A methionine lying between two cysteines was the most distinctive residue of the site on the copper chaperone CopZ from Methanococcales, the target of a 76-residue helical minibinder.

Target sequence: MEELKLKITGMSCQMCVKTIKNLLSELEGVINVDIDLEAGIGIITYDEKIVNEEEILKNEAFELYPAEKLAN

Starting binder: EDAVARGIRAIIRIAREDPDVTKEDVIAAIREIIEREGLPDEILDRLRQLPDNFEEEPYRGIIRMIIAERRARRRG

Here is the predicted structure of the unmutated complex.
Amino acid sequence: MEELKLKITGMSCQMCVKTIKNLLSELEGVINVDIDLEAGIGIITYDEKIVNEEEILKNEAFELYPAEKLAN
Amino acid sequence: EDAVARGIRAIIRIAREDPDVTKEDVIAAIREIIEREGLPDEILDRLRQLPDNFEEEPYRGIIRMIIAERRARRRG
């Protein structure tokens, strides 16, 4: 399992968090989505044998809420 | 289809499926997007008048407004 740590912009309410979690959880291979609204940080745990960072970052959630991969 | 329109459709779908989501939550999320994308506040006024049950048909008009406005702004 791997973790993808993101800085997510444009989040100002709990609906944003619910939307991102819901959309990412529908991706096969995504195991856990943890979002800190105040910090604007998301941590996505995924099975690298099933999905990769590029596929996660192409998700429609990040078309609404632009995200940047944070450094290791 | 326009990426913003697709994303807002997802917001409305999730609100319809999650009983904890209120109309105010949806309005706040869409307002933020509208301000960021430079879309007209008229979209919010229309959204406030729609039913709070998030049924697909009444909300389809909002999606079409967003698509039309983004196309027009891109055209100049």
């Amino acid at each position: 399992m791997e973790e993808l740590k993101l800085k997510i912009t444009g989040m100002s309410c709990q609906m944003c968090v619910k939307t991102i979690k819901n959309l990412l959880s529908e991706l096969e291979g995504v195991i856990n989505v943890d979002i800190d609204l105040e910090a604007g940080i998301g941590i996505i745990t995924y099975d690298e044998k099933i999905v990769n960072e590029e596929e996660i970052l192409k998700n429609e959630a990040f078309e609404l809420y632009p995200a940047e991969k944070l450094a290791n | 289809e326009d990426a913003v329109a697709r994303g807002i459709r997802a917001i409305i779908r999730i609100a319809r499926e999650d009983p904890d989501v209120t109309k105010e939550d949806v309005i706040a999320a869409i307002r933020e997007i509208i301000e960021r994308e430079g879309l007209p506040d008229e979209i919010l006024d229309r959204l406030r008048q729609l039913p709070d049950n998030f049924e697909e048909e009444p909300y389809r008009g909002i999606i079409r407004m967003i698509i039309a406005e983004r196309r027009a702004r891109r055209r100049g």

All structures and changes in binding were computer predictions, not laboratory measurements.

The binder's first helix laid Ala10, Ile11 and Ile14 across a target surface formed by Met15, Thr19, Asn22, Leu23 and Leu64, with salt bridges around the edge. Its second helix also met target Met15 and Leu64 and reached the loop at target Ser12. Each variant was built on and compared with the reference, the best design so far, which was initially the starting binder.

## Variant 1: positions 10, 11, 14 and 18

Swapping alanine 10 to isoleucine, isoleucine 11 to threonine, isoleucine 14 to tryptophan and aspartate 18 to tryptophan likely disfavored complex formation, by a large predicted margin. In the reference, binder Ala10 rested on target Leu23, both isoleucines covered target Met15 and Thr19, and binder Asp18 paired with target Lys18. The variant could not be placed reliably. Three bulkier side chains and a polar threonine may have spoiled a close hydrophobic fit.

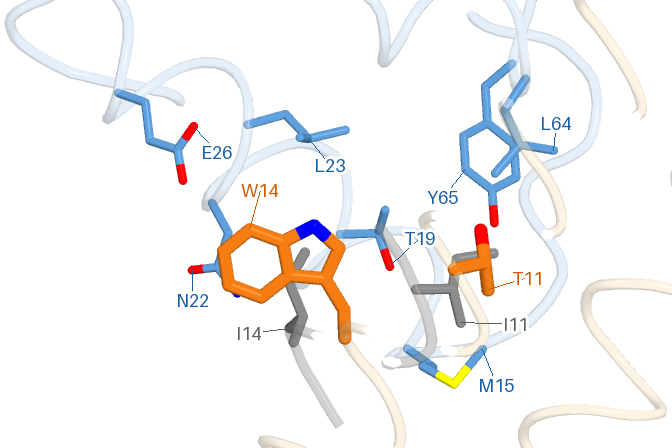
Isoleucine 14 to tryptophan and isoleucine 11 to threonine near target Met15 and Thr19, with old side chains gray, new ones orange and target residues blue. Only one of the repeated predictions is pictured each time, with dashes for its possible hydrogen bonds; only those that persist from model to model count as bonds in the text.

## Variant 2: position 32

Seemingly, with glutamate 32 changed to alanine, predicted affinity was about the same as the reference's. Binder Glu32 had lain along target Gly10, Met11 and Ser12, hydrogen bonding to the latter two, whereas alanine only grazed Ser12. Those bonds apparently added little, perhaps because water could satisfy the same groups. The swap was not kept.

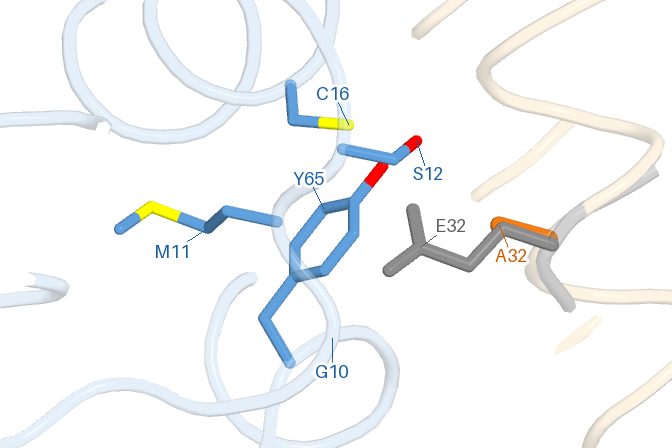
Glutamate 32 to alanine beside target Gly10, Met11 and Ser12.

## Variant 3: positions 15 and 29

What alanine 15 to methionine and alanine 29 to valine did, basically, was reduce predicted binding. Both binder alanines had faced target Met15, Ala29 closely and Ala15 marginally. No dependable arrangement emerged for the variant, but larger side chains may have crowded the space that the target's methionine occupied.

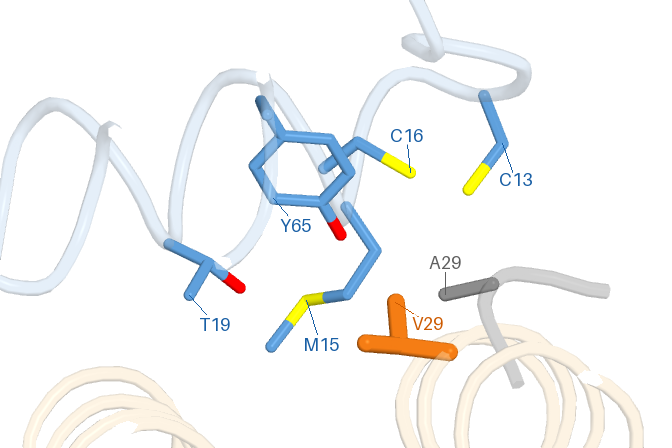
Alanine 29 to valine near target Cys13, Met15 and Cys16.

## Variant 4: positions 18 and 25

This variant carried aspartate 18 to glutamine and aspartate 25 to arginine; computed affinity decreased relative to the reference. Binder Asp18, in a loop, had formed a salt bridge with target Lys18, and binder Asp25 had skimmed target Cys13 and Met15. A more positive surface near that lysine could explain the decline, although the modelled complex was too uncertain to show it.

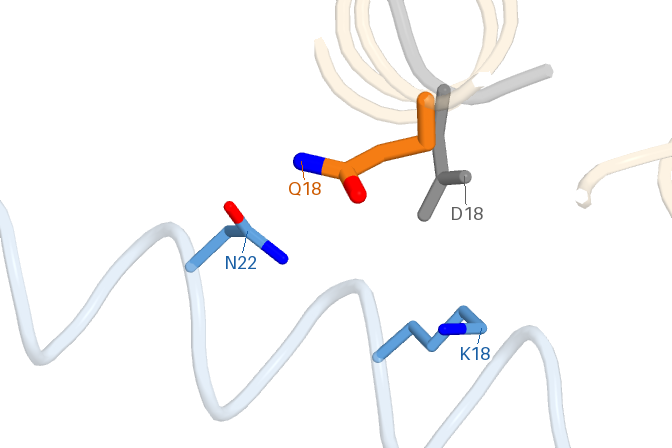
Aspartate 18 to glutamine near target Lys18 and Asn22.

## Variant 5: position 60

With arginine 60 swapped to asparagine, the modelled interaction was essentially undisturbed, and the reference stayed. This position on the binder's fourth helix made no lasting target contact with either side chain. Elsewhere, binder Glu32 let go of target Met11, again suggesting that this contact was dispensable.

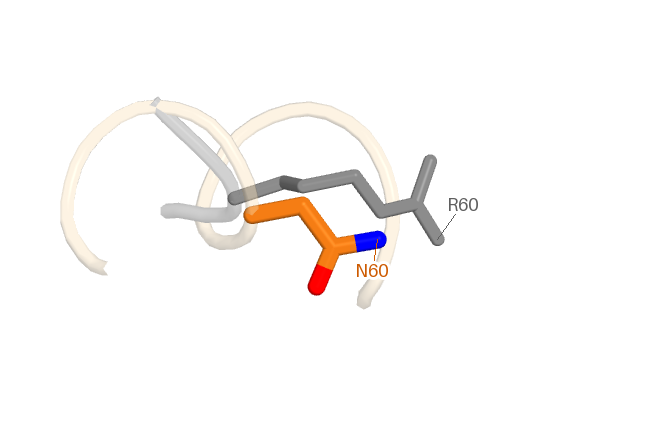
Arginine 60 to asparagine, with no target residue close enough to draw.

## Variant 6: positions 4, 13, 14 and 18

The combination of valine 4 to leucine, arginine 13 to glycine, isoleucine 14 to methionine and aspartate 18 to serine was worth a look, because it greatly impaired predicted binding. Binder Val4 had only brushed target Leu64, but Ile14 had sat centrally on target Met15, and binder Arg13 and Asp18 had paired with target Glu26 and Lys18. The variant found no convincing placement. Removing both charges, altering the central packing and putting flexible glycine into a helix could all have contributed.

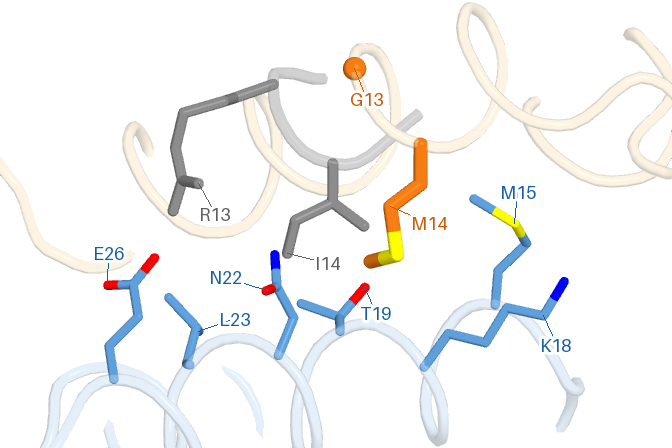
Isoleucine 14 to methionine and arginine 13 to glycine near target Met15, Asn22 and Glu26.

## Variant 7: position 75

Arginine 75 to alanine likely left complex formation unaffected, according to the prediction, and was not adopted. Neither side chain, at the end of the binder's fourth helix, engaged the target consistently.

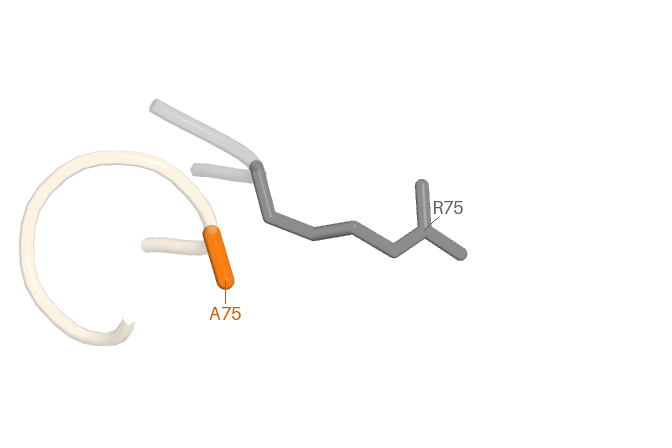
Arginine 75 to alanine, with no target residue nearby.

## Variant 8: positions 6, 21, 29 and 32

Seemingly, with arginine 6 to lysine, valine 21 to isoleucine, alanine 29 to glycine and glutamate 32 to alanine, predicted affinity was higher than the reference's. This variant became the new reference.

Binder Lys6 kept arginine's salt bridge to target Glu60 but not the one to Glu63. Binder Ile21 leaned on target Lys18, where valine had also reached Met15. Binder Gly29 only grazed target Met15, on which alanine had rested, and Ala32 gave up the hydrogen bonds to the target loop.

Neighbors adjusted too. Binder Ala3 reached target Glu60, binder Arg13 gained a hydrogen bond to target Asn22, and binder Ile14 traded target Thr19 for Lys18, which lost its bridge to binder Asp18. Glycine may have given the target's methionine room, but no single swap could be credited.

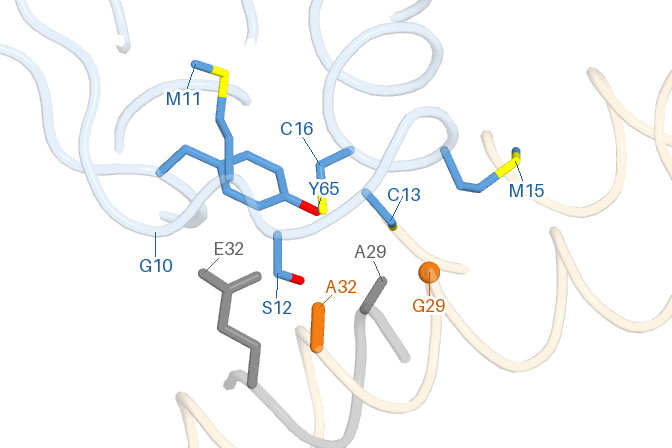
Glutamate 32 to alanine and alanine 29 to glycine near target Ser12, Cys13, Met15 and Cys16.

## Variant 9: position 65

What methionine 65 to leucine did, basically, was leave predicted binding as it was, so it was not retained. This conservative swap in the binder's fourth helix lay outside the interface. A new contact between binder Lys6 and target Leu23 brought no evident benefit.

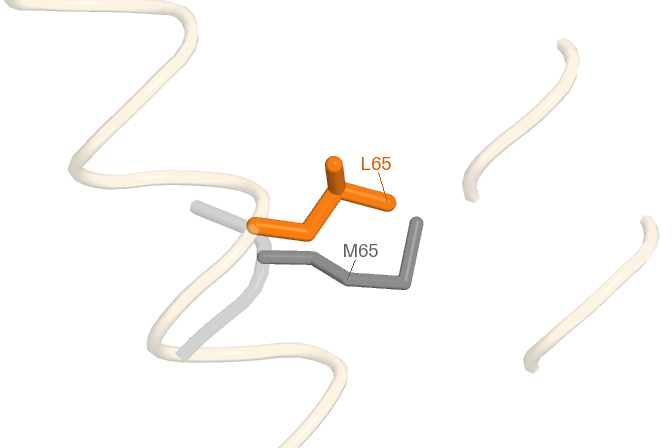
Methionine 65 to leucine, with no target residue in range.

## Variant 10: positions 3 and 29

Here the binder carried alanine 3 to glutamate and glycine 29 to proline; expected affinity fell below the reference's. Binder Ala3 had nestled against target Glu60 and Glu63, and glutamate brought a like charge close to Glu60. Proline met target Tyr65, but within a helix it removes a backbone hydrogen bond. The binder shifted, regaining some earlier contacts while losing others, including its Lys6 bridge to target Glu60 and its Arg36 bond to the backbone of target Leu64. Repulsion and helix strain were both plausible causes.

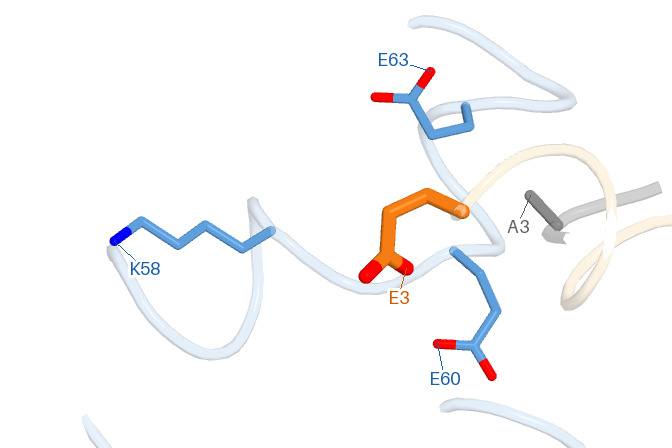
Alanine 3 to glutamate near target Lys58, Glu60 and Glu63.

## Variant 11: position 47

Due to the swap of leucine 47 to valine, the modelled interaction was reinforced, and this variant became the reference. The position, in the binder's third helix, had no stable target contact before or after. Binder Arg36 gained contact with target Pro66 and lost its bond to the backbone of target Leu64. The helices may have repacked subtly, but the contacts did not explain the gain.

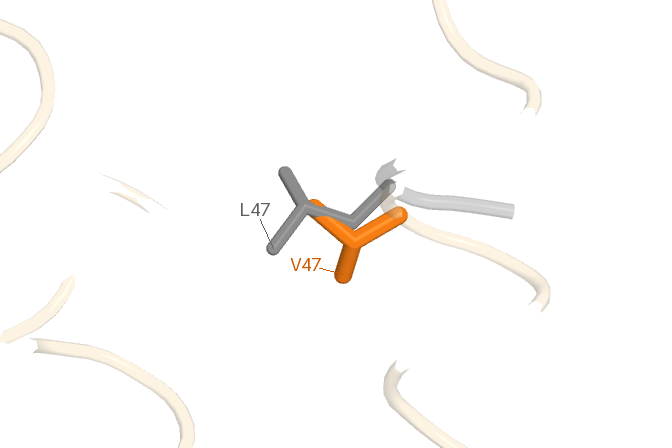
Leucine 47 to valine, with no target residue near enough to show.

## Variant 12: positions 1 and 76

Glutamate 1 to serine with glycine 76 to glutamine was worth a look, because the pair greatly improved predicted binding. Both swaps were carried forward. Binder residue 1 only brushed target Glu60 in either form, and residue 76 made no persistent contact. Removing a negative charge near that glutamate may have helped, though the unchanged contacts left so large an effect unexplained.

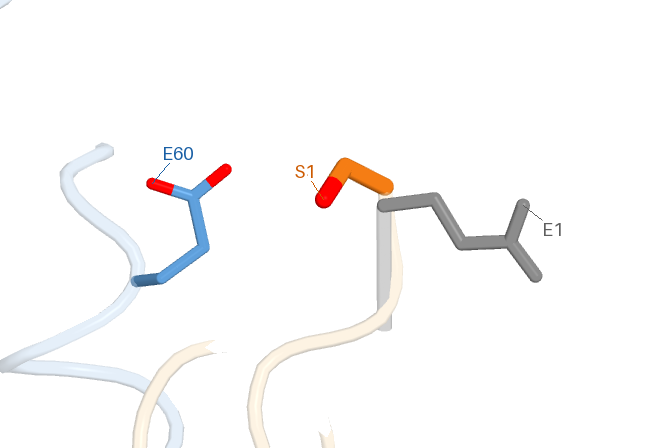
Glutamate 1 to serine near target Glu60.

## Variant 13: positions 4 and 11

Valine 4 to lysine with isoleucine 11 to valine likely disfavored complex formation, and the predicted loss was large. The contacts hardly showed why: binder residue 4 still skimmed target Leu64, and residue 11 still met target Met15, now joined by binder Asp25. Valine may have filled the hydrophobic center less well, or lysine's charge may have suited its surroundings poorly.

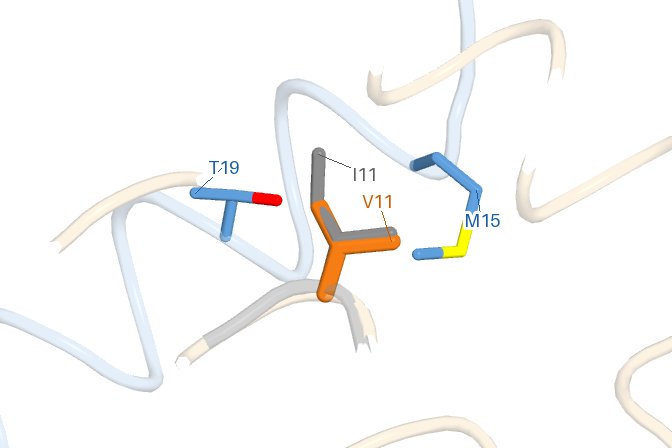
Isoleucine 11 to valine beside target Met15 and Thr19.

## Variant 14: positions 11, 13, 28 and 36

Seemingly, with isoleucine 11 to arginine, arginine 13 to histidine, alanine 28 to valine and arginine 36 to valine, computed affinity was far lower than the reference's. Binder Ile11 and Ala28 had rested on target Met15 and Cys13, respectively. Binder Arg13 had held target Asn22 and Glu26, while Arg36 in this reference bonded to the backbone of target Glu63 and Leu64. No trustworthy complex emerged. Plausibly, a charge in the hydrophobic center compounded the loss of two long hydrogen bond donors.

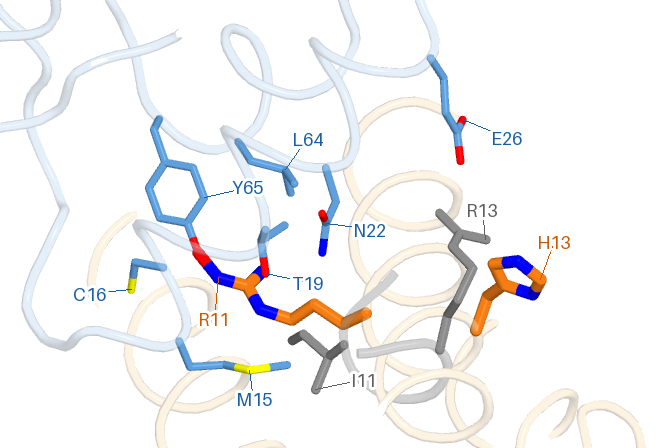
Isoleucine 11 to arginine and arginine 13 to histidine near target Met15, Asn22 and Glu26.

## Variant 15: positions 28, 29, 37 and 60

What alanine 28 to glutamate, glycine 29 to alanine, glutamate 37 to glutamine and arginine 60 to asparagine did, basically, was reduce predicted binding. Yet binder residue 28 still touched target Cys13, Ala29 restored packing against target Met15, and Gln37 added a hydrogen bond to the backbone of target Glu63. Binder residue 60, neutral when swapped alone earlier, stayed out of contact. Added contacts were thus no guarantee of improvement. The result fitted a preference for glycine at 29, although Glu28 or Gln37 could also have been responsible.

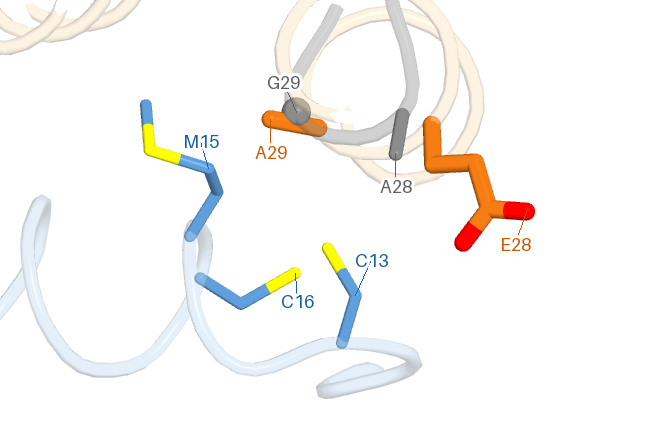
Glycine 29 to alanine and alanine 28 to glutamate near target Cys13, Met15 and Cys16.

## Variant 16: position 1

This variant carried serine 1 to arginine; predicted affinity decreased relative to the reference. Like serine, arginine made only glancing contact with target Glu60, and no salt bridge formed. Simple charge attraction would have favored arginine, so a small, neutral residue may have suited this end of the binder for reasons the contacts did not reveal.

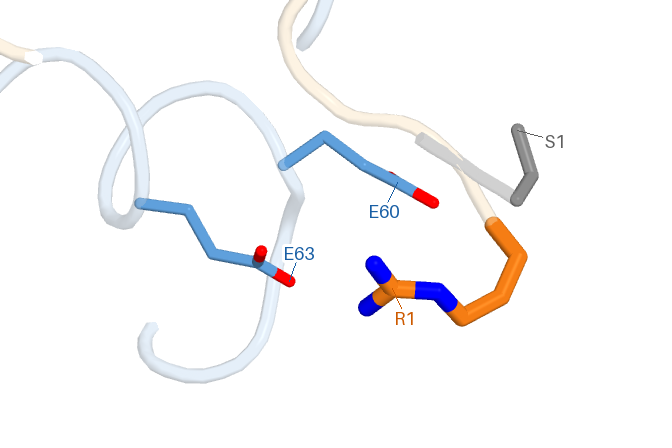
Serine 1 to arginine near target Glu60 and Glu63.

## Variant 17: positions 13 and 34

Due to arginine 13 to glutamine and isoleucine 34 to valine, the modelled interaction was undermined. Binder Arg13 had formed a salt bridge with target Glu26 and a hydrogen bond with target Asn22, whereas the shorter, neutral glutamine scarcely reached Asn22. That loss was the likelier cause, although binder residue 34, outside the interface, could have affected the fold.

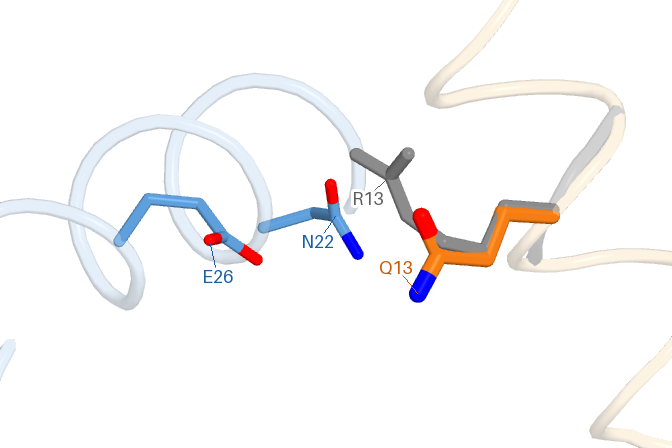
Arginine 13 to glutamine near target Asn22 and Glu26.

## The final design and the target's preferences

Variant 12 was the best overall, with a confidently modelled interface and far better predicted binding than the start. It combined Lys6, Ile21, Gly29 and Ala32 from variant 8 and Val47 from variant 11 with its own Ser1 and Gln76.

Final binder: SDAVAKGIRAIIRIAREDPDITKEDVIAGIRAIIEREGLPDEILDRVRQLPDNFEEEPYRGIIRMIIAERRARRRQ

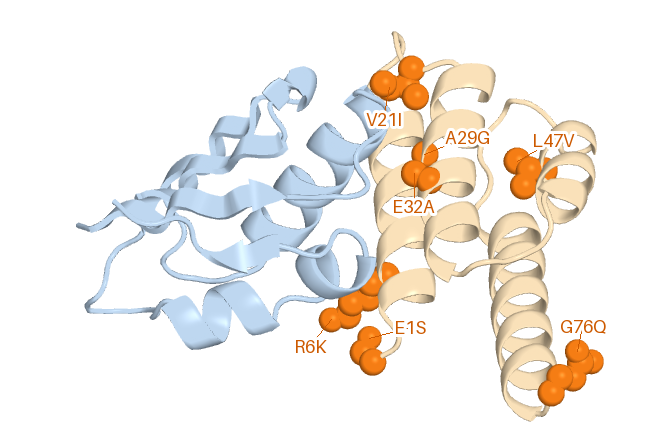
The final complex, with the target pale blue, the binder pale orange and side chains that differ from the start as orange spheres.

The predictions favored an aliphatic cradle for target Met15, formed in the final complex by binder Ile11, Ile14 and Ile21, with Gly29 apparently leaving room beside it. Binder Ile33 covered target Leu64, and alanines fitted the close approaches: Ala3 at target Glu60, Glu63 and Leu64, Ala10 at target Asn22 and Leu23, and Ala28 at target Cys13.

At the rim, the favored design used long, positive side chains: binder Lys6 for target Glu60, Arg13 for target Glu26 and Asn22, and Arg36 for the backbone of target Glu63 and Leu64. Hydrogen bonds from binder position 32 appeared optional, while serine at 1 and valine at 47 were preferred without a clear structural reason.

The predictions disfavored variants that replaced binder Ile11, Arg13 or Ile14, enlarged residue 29, put an acid at position 3 or put arginine at position 1. Only the last was tested alone, so the other cautions remained inferences from combined swaps.